Student: The target is an SMI1/KNR4 family protein from Bacteroidales, possibly just one domain: MITPIKKGQKVWWDAPIHEKTGEYDVLAVDHTRNMVRIGSEEETFETSPEYLTLTCPISEEDRQQVDKQKEHYRTLGKQGLELMRDIVSRFDDEEFSVEGYSVPVCDEDHDPCCVYGFSVKDGKLYASLDYDSGDIREVPVDSLRIGEIFDAFCELIENL

The starting minibinder is: MMKIKDIKKDKEFIEEVKAFKEYDEAMRRLANKIAKKIMKGKKGEDYEEKLQKLIDFLLDEMR

Backbone model:
Amino acid sequence: MITPIKKGQKVWWDAPIHEKTGEYDVLAVDHTRNMVRIGSEEETFETSPEYLTLTCPISEEDRQQVDKQKEHYRTLGKQGLELMRDIVSRFDDEEFSVEGYSVPVCDEDHDPCCVYGFSVKDGKLYASLDYDSGDIREVPVDSLRIGEIFDAFCELIENL
Amino acid sequence: MMKIKDIKKDKEFIEEVKAFKEYDEAMRRLANKIAKKIMKGKKGEDYEEKLQKLIDFLLDEMR
Repeated sequence: MITPIKKGQKVWWDAPIHEKTGEYDVLAVDHTRNMVRIGSEEETFETSPEYLTLTCPISEEDRQQVDKQKEHYRTLGKQGLELMRDIVSRFDDEEFSVEGYSVPVCDEDHDPCCVYGFSVKDGKLYASLDYDSGDIREVPVDSLRIGEIFDAFCELIENL
Repeated sequence: MMKIKDIKKDKEFIEEVKAFKEYDEAMRRLANKIAKKIMKGKKGEDYEEKLQKLIDFLLDEMR
């Protein structure tokens, strides 16, 4: 069933230019030409409705489930961070790294890198990151995507 | 000194690993369910690609 698109709705536009793909407001619907004008505060576009998906309405029940999962993730993240920190603090010099093995992750700016070790300094957990450029950084784990970094931690432990 | 076998036997660590795995599966199931509701009645040769993009968007919202 195709949901009617109306002025004032939020839509997801699968744009021909990938950089423009995302969420927009429906500004007008032209039924004669079968075109929809969409926009943000800065840009407007015109597109065929077939490239649009209503990202709202998510039913209230489904939204409550999404919110429940987000809260669950926060709880898991805090627990995981504390566990990783506690585990790392039990290593000699409160650190470990794996030679010849690293796990792809994103850094705090969502740039791709790899993690190869962890350390605790002043009671705070850090991830050791390396980049294709050859750069090496230590970054606080609480600034990273916790689920991704926890999975990487587990993989590094498996390869000690 | 921490030993690898001690980490693998740690009950709290095992439970946290399981909890993250169960969360990931539940999150993906929910994202798939919602994405399919939104995509209901849509068709085309790029349906799978559009569905996956919507799923990925929803997963990002939950993390």

Where does it sit?

Tutor: All structures and binding effects here are computed predictions, not experimental findings. The binder's second helix lies along the target's helices, from a hydrophobic patch around Leu83, Ile87 and Phe150, past Leu76 and Tyr73, to Asp62. Its third helix reaches target Trp12 and Asp14. Each step modifies the running best, initially the starting design.

Student: Say we put F20Y into the binder. Gain, loss, or no real change in predicted binding?

Tutor: A loss. Binder Phe20 rests against target Leu76, Gly147 and Phe150. Tyrosine keeps those contacts and hydrogen-bonds to the backbone of target Leu76 and Gly77. Those bonds may not repay the cost of burying a hydroxyl.

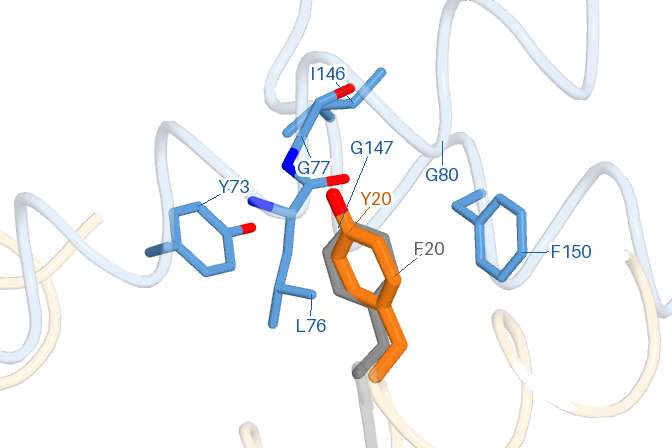
F20Y near target Leu76, Gly77 and Phe150, with the old side chain gray, the new one orange and target residues blue. Dashes in these pictures mark polar contacts in a single prediction; the text goes by what most predictions agree on, which may be fewer bonds.

Student: What is the expected outcome of M2F, K40R, G41L and F57M together?

Tutor: Probably greatly diminished binding, with no reliable placement of the binder. Beforehand, binder Met2 met target Arg90 and Phe91, and binder Phe57 met target Trp12, while loop residues Lys40 and Gly41 made little contact. No single replacement can be blamed.

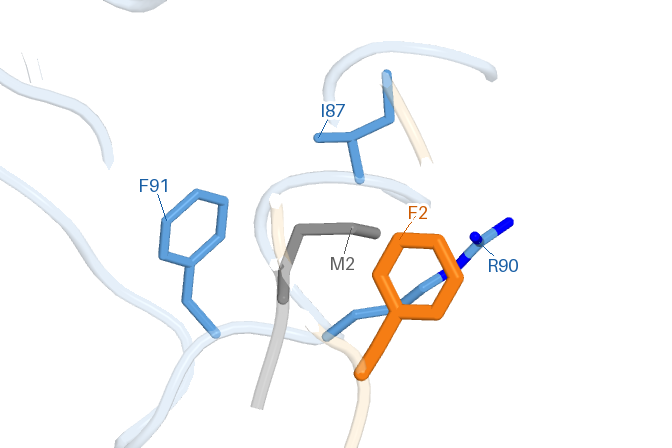
M2F laid onto the earlier pose, near target Ile87, Arg90 and Phe91.

Student: Does M39R weaken predicted binding?

Tutor: Yes, it does. Binder Met39, ending the second helix, only grazes target Thr53, and arginine finds no lasting partner. The binder shifts and loses contacts with target Ile58 and Val66, so the cost may be indirect.

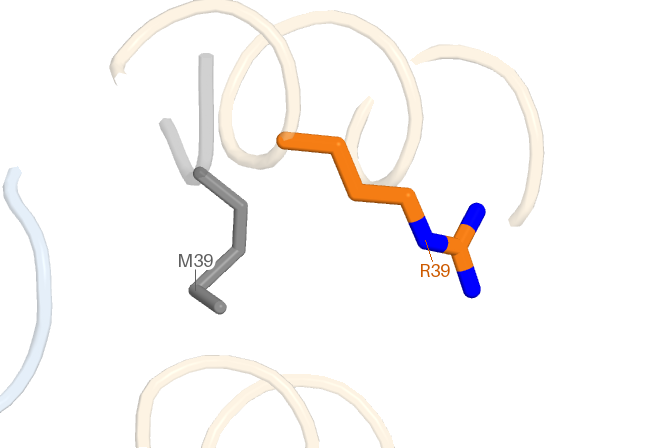
M39R with the old binder laid onto the new pose and no target residue close enough to draw.

Student: Say we make E16T. Gain, loss, or no real change?

Tutor: A predicted gain. Binder Glu16, in the second helix, lies against target Gln79, Gly80, Leu83 and Phe150. Threonine keeps the Leu83 and Phe150 contacts and trades a hydrogen bond to Gly80's backbone for one to Gln79. A small, uncharged residue plausibly suits this greasy surface better. E16T joins the running best.

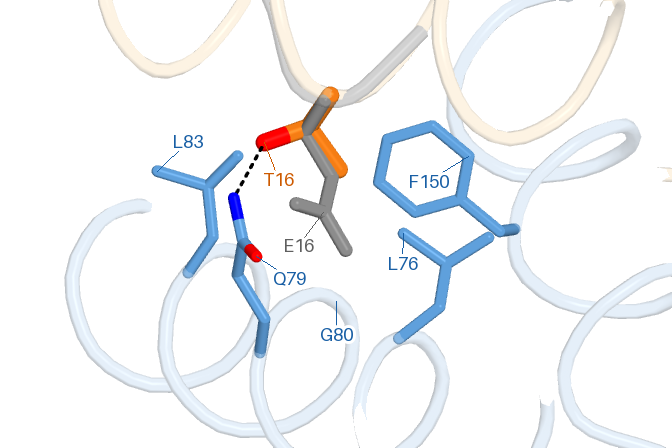
E16T beside target Gln79, Gly80, Leu83 and Phe150.

Student: What should we expect from F57V?

Tutor: Probably diminished binding. In the third helix, binder Phe57 lies against target Trp12 and Gly22. Valine makes no stable contact, apparently being too short to reach them.

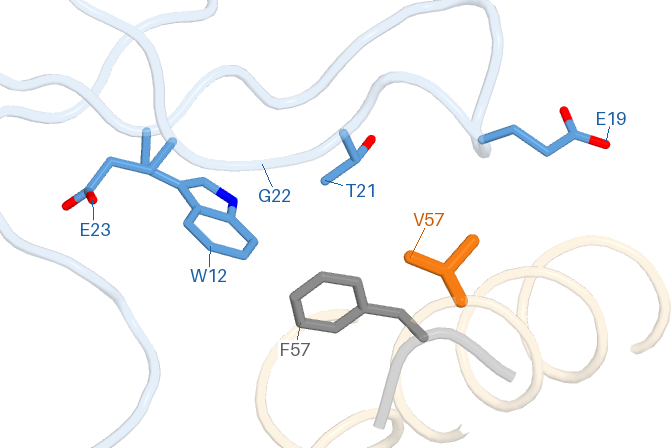
F57V near target Trp12, Thr21 and Gly22.

Student: Does K50Y weaken binding?

Tutor: No, predicted binding looks unaffected. Binder Lys50, also in the third helix, just brushes target Asp14, and tyrosine only skims Asp14 and Thr53. Neither seems to engage enough to matter, and lysine stays.

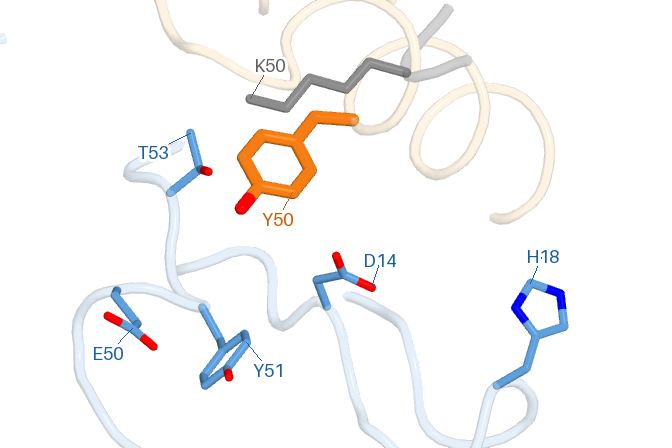
K50Y near target Asp14 and Thr53.

Student: Suppose we introduce D46G. Gain, loss, or no real change?

Tutor: A predicted loss. Neither residue at this binder loop position holds on to the target, so direct contacts don't explain it. Glycine might loosen the loop leading into the third helix, which loses contacts with target His18, Gln69 and Lys70.

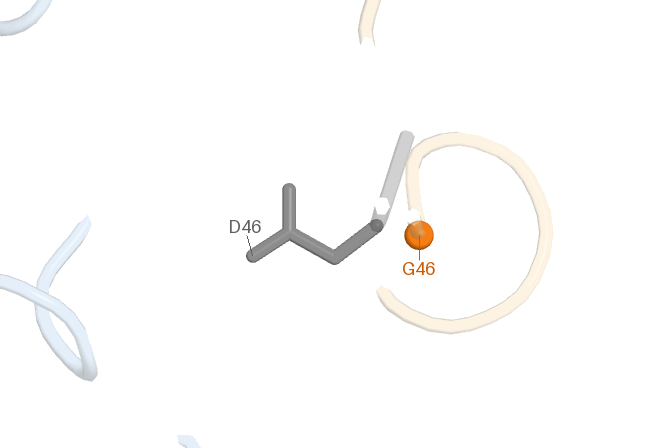
D46G with the old binder laid onto the new pose and no target residue near enough to show.

Student: What is the expected outcome of V17I, I38V, K50E and R63K?

Tutor: Probably much weaker binding. Binder Ile17 adds target Cys154 to the existing Phe150 contact, and Val38 still meets target Pro57. The binder's terminal Lys63 rests on target Tyr73, whereas arginine sat near the like charge of target Arg145. Binder Glu50 loses lysine's faint contact with target Asp14 and might be repelled by it, but these contacts don't account for so large a drop.

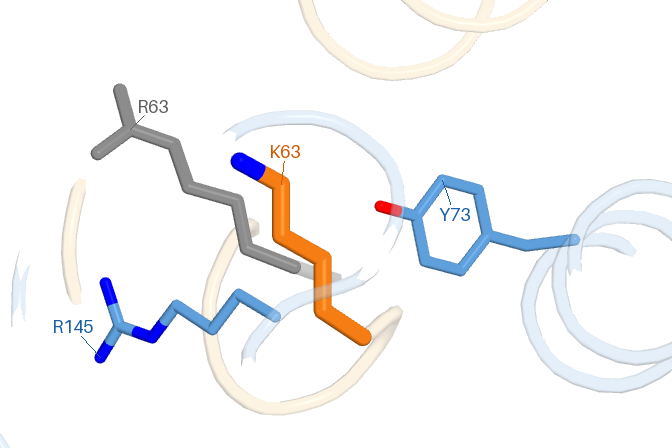
R63K near target Tyr73 and Arg145.

Student: Does I34V weaken binding?

Tutor: Yes, sharply, in the prediction. Binder Ile34, late in the second helix, leans on target Asp62, while valine touches target Ile58 instead. One methyl group fewer may spoil a close fit, though that hardly explains the size of the loss.

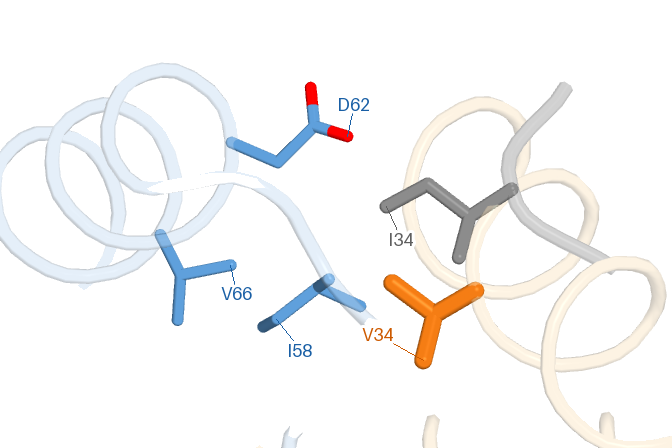
I34V among target Ile58, Asp62 and Val66.

Student: Say we combine I4V, E12M, K37Y and K50N. Gain, loss, or no real change?

Tutor: A large predicted loss. Binder Val4 keeps target Leu160 and adds Ile157, and Met12 meets target Leu83 as glutamate did. Binder Tyr37 gives up lysine's salt bridge to target Asp62, and Asn50 has no steady partner. The missing bridge is a suspect, but its effect isn't isolated.

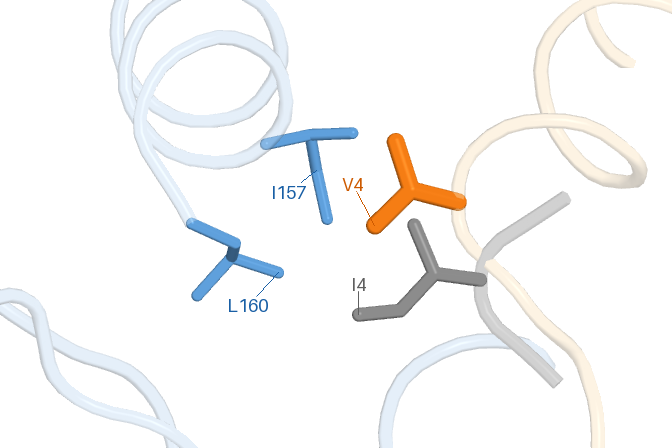
I4V beside target Ile157 and Leu160.

Student: What is expected of M2L, F20W, Y23E and I38V?

Tutor: Probably diminished binding. Binder Leu2 loses methionine's contacts with target Ile87 and Arg90, and Val38 only grazes target Pro57. Binder Trp20 gains target Tyr73 and Gly77 but leaves Gly80, while Glu23 hydrogen-bonds to target Gln69 and His72. The new contacts may not offset the lost packing, but the four effects can't be separated.

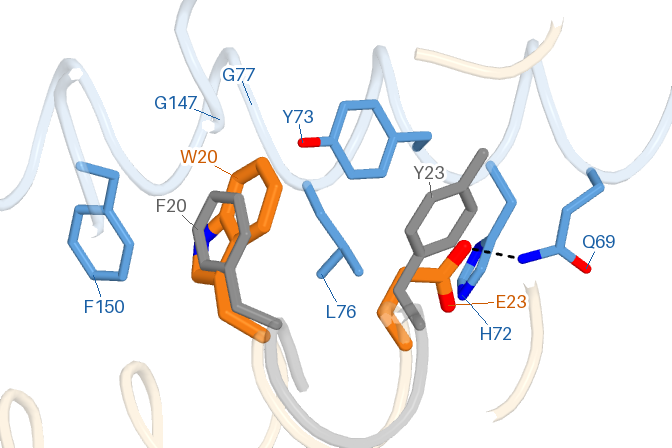
F20W and Y23E near target Gln69, His72, Tyr73, Leu76 and Phe150.

Student: Does F13I weaken predicted binding?

Tutor: Yes, greatly. Early in the second helix, binder Phe13 nestles among target Leu83, Phe150, Phe153, Cys154 and Ile157. Isoleucine reaches only target Ile87, and the binder shifts. A branched side chain apparently cannot fill this hollow as a broad ring does.

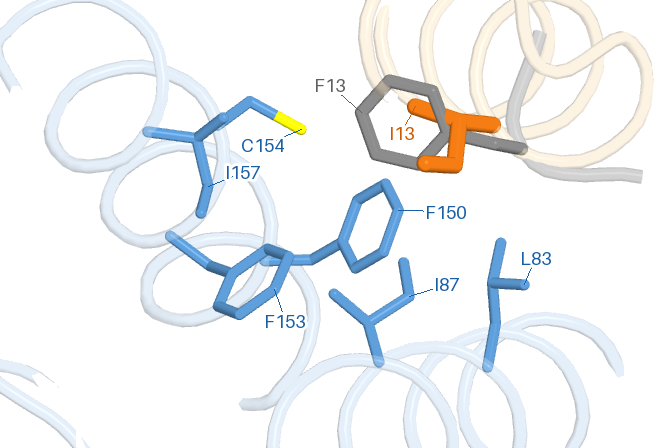
F13I among target Leu83, Ile87, Phe150, Phe153, Cys154 and Ile157.

Student: Say we end the binder with R63P. Gain, loss, or no real change?

Tutor: A predicted loss. Proline removes the like charge near target Arg145, rests on target Tyr73 and hydrogen-bonds to it through the backbone. However, binder Tyr23 and Met62 lose interactions with target Gln69, and Tyr23 leaves target His72. The rigid end may disturb its neighbours.

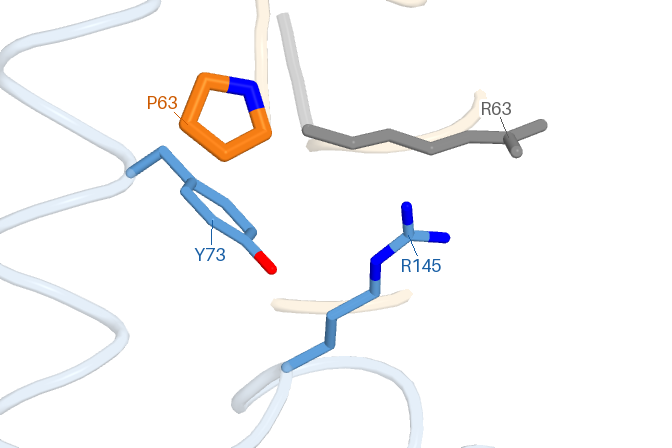
R63P near target Tyr73 and Arg145.

Student: What is the expected outcome of Y23S?

Tutor: Probably improved binding. Midway along the second helix, binder Tyr23 covers target Gln69, His72, Tyr73 and Leu76 and hydrogen-bonds to Gln69's backbone. Serine scarcely touches them, but binder Phe20 and Met27 now reach Tyr73. Removing the ring may let those neighbours settle closer. Y23S joins E16T in the running best.

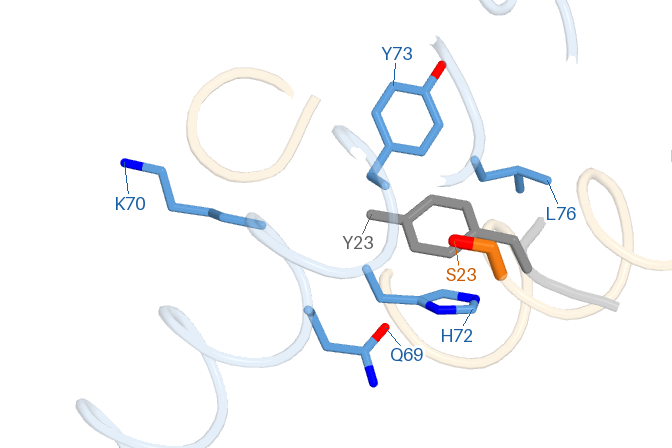
Y23S facing target Gln69, His72, Tyr73 and Leu76.

Student: Do K8E, L30K, I34Y and F57H together weaken binding?

Tutor: Yes, the predicted loss is large. Binder Glu8 puts an acid where lysine formed a salt bridge with target Glu158. Binder Lys30 trades packing on target Gln65 and Val66 for a hydrogen bond to Gln65. Binder Tyr34 swaps target Ile58 for Val66, and His57 lets go of target Trp12. Any of these could contribute.

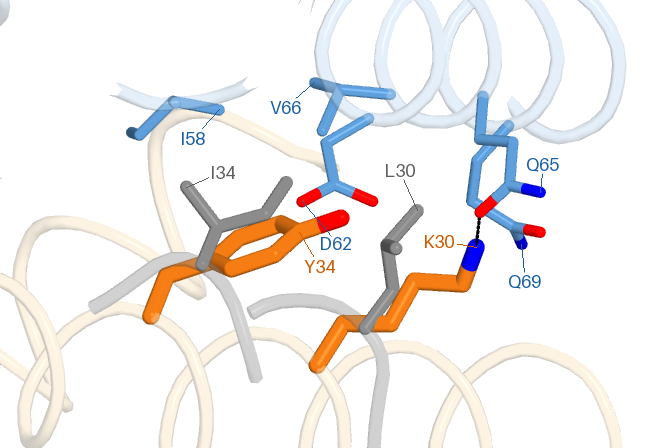
I34Y and L30K near target Ile58, Asp62, Gln65 and Val66.

Student: Say we make F13Y, I38V, L54I and F57R. Gain, loss, or no real change?

Tutor: A predicted gain. Binder Tyr13 keeps the ring's contacts with target Leu83, Ile87 and Cys154, and Ile54 stays on target Trp12. Binder Arg57 is long enough to retain Trp12 and hydrogen-bond to target Thr21's backbone. Where isoleucine made only glancing contact, binder Val38 meets target Thr55, Cys56 and Ile58, with a backbone hydrogen bond to Cys56. I38V also appeared in two losing combinations, so the credit belongs to the group. All four enter the running best.

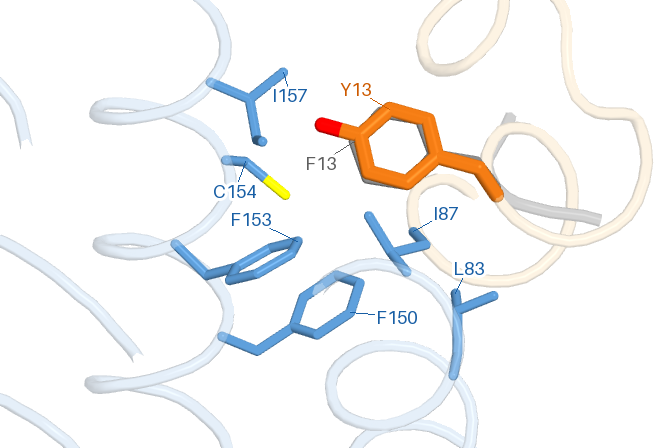
F13Y among target Leu83, Ile87, Phe150 and Cys154.

Student: What should we expect from K8I, F20P, A26L and I54V?

Tutor: Probably far weaker binding, with no dependable pose. Binder Ile8 cannot keep the salt bridge to target Glu158, and Pro20 removes the ring lying on target Leu76 and Phe150 and could kink the helix. Binder Ala26 was barely in reach of target Gln69, and Ile54 met target Trp12. Proline is a natural suspect, but it isn't tested alone.

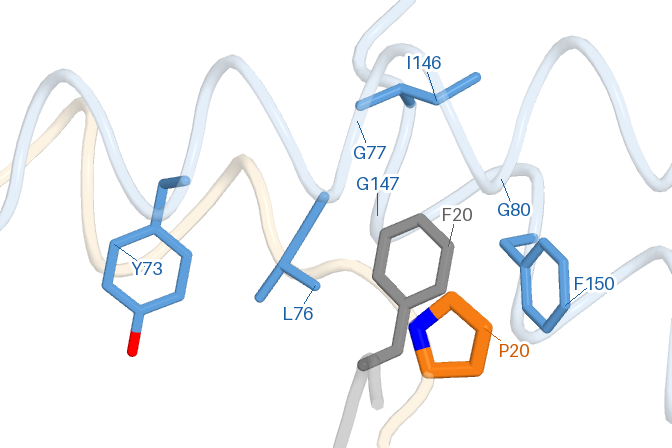
F20P near target Tyr73, Leu76, Gly147 and Phe150.

Student: Which design is best overall?

Tutor: The one carrying F13Y, E16T, Y23S, I38V, L54I and F57R. It is predicted to bind far better than the start, with a confidently modelled interface: MMKIKDIKKDKEYIETVKAFKESDEAMRRLANKIAKKVMKGKKGEDYEEKLQKIIDRLLDEMR

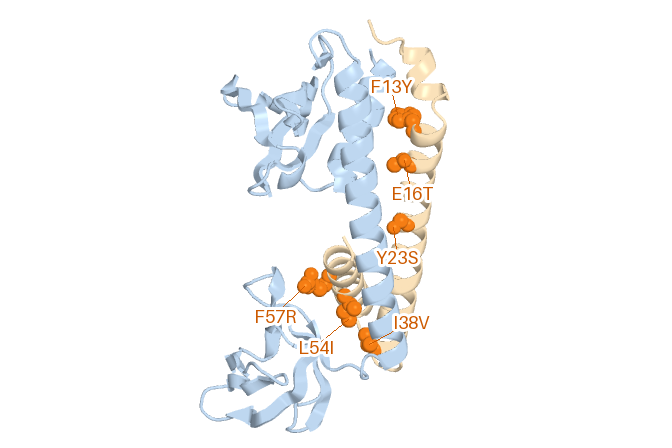
The final complex, with the target pale blue, the binder pale orange and side chains that differ from the start as orange spheres.

Student: So what does this target want from a binder?

Tutor: The predictions favor aromatic rings at binder positions 13 and 20: phenylalanine or tyrosine against target Leu83, Ile87 and Cys154, and phenylalanine against target Leu76 and Phe150. Nearby they favor small, uncharged residues, threonine at 16 and serine at 23. Further along, they favor isoleucine at 34 and a side chain at 57 long enough to reach target Trp12.

The best design also keeps binder Leu30 on target Val66, and pairs binder Lys8 with target Glu158 and binder Lys33 and Lys37 with target Asp62, though none of these is tested alone.

The predictions argue against isoleucine at binder position 13, tyrosine at 20, valine at 34 or 57, arginine at 39, glycine at 46 and proline at 63. An extra hydrogen bond does not by itself promise a better design, and a smaller side chain can help when its neighbours take up the packing.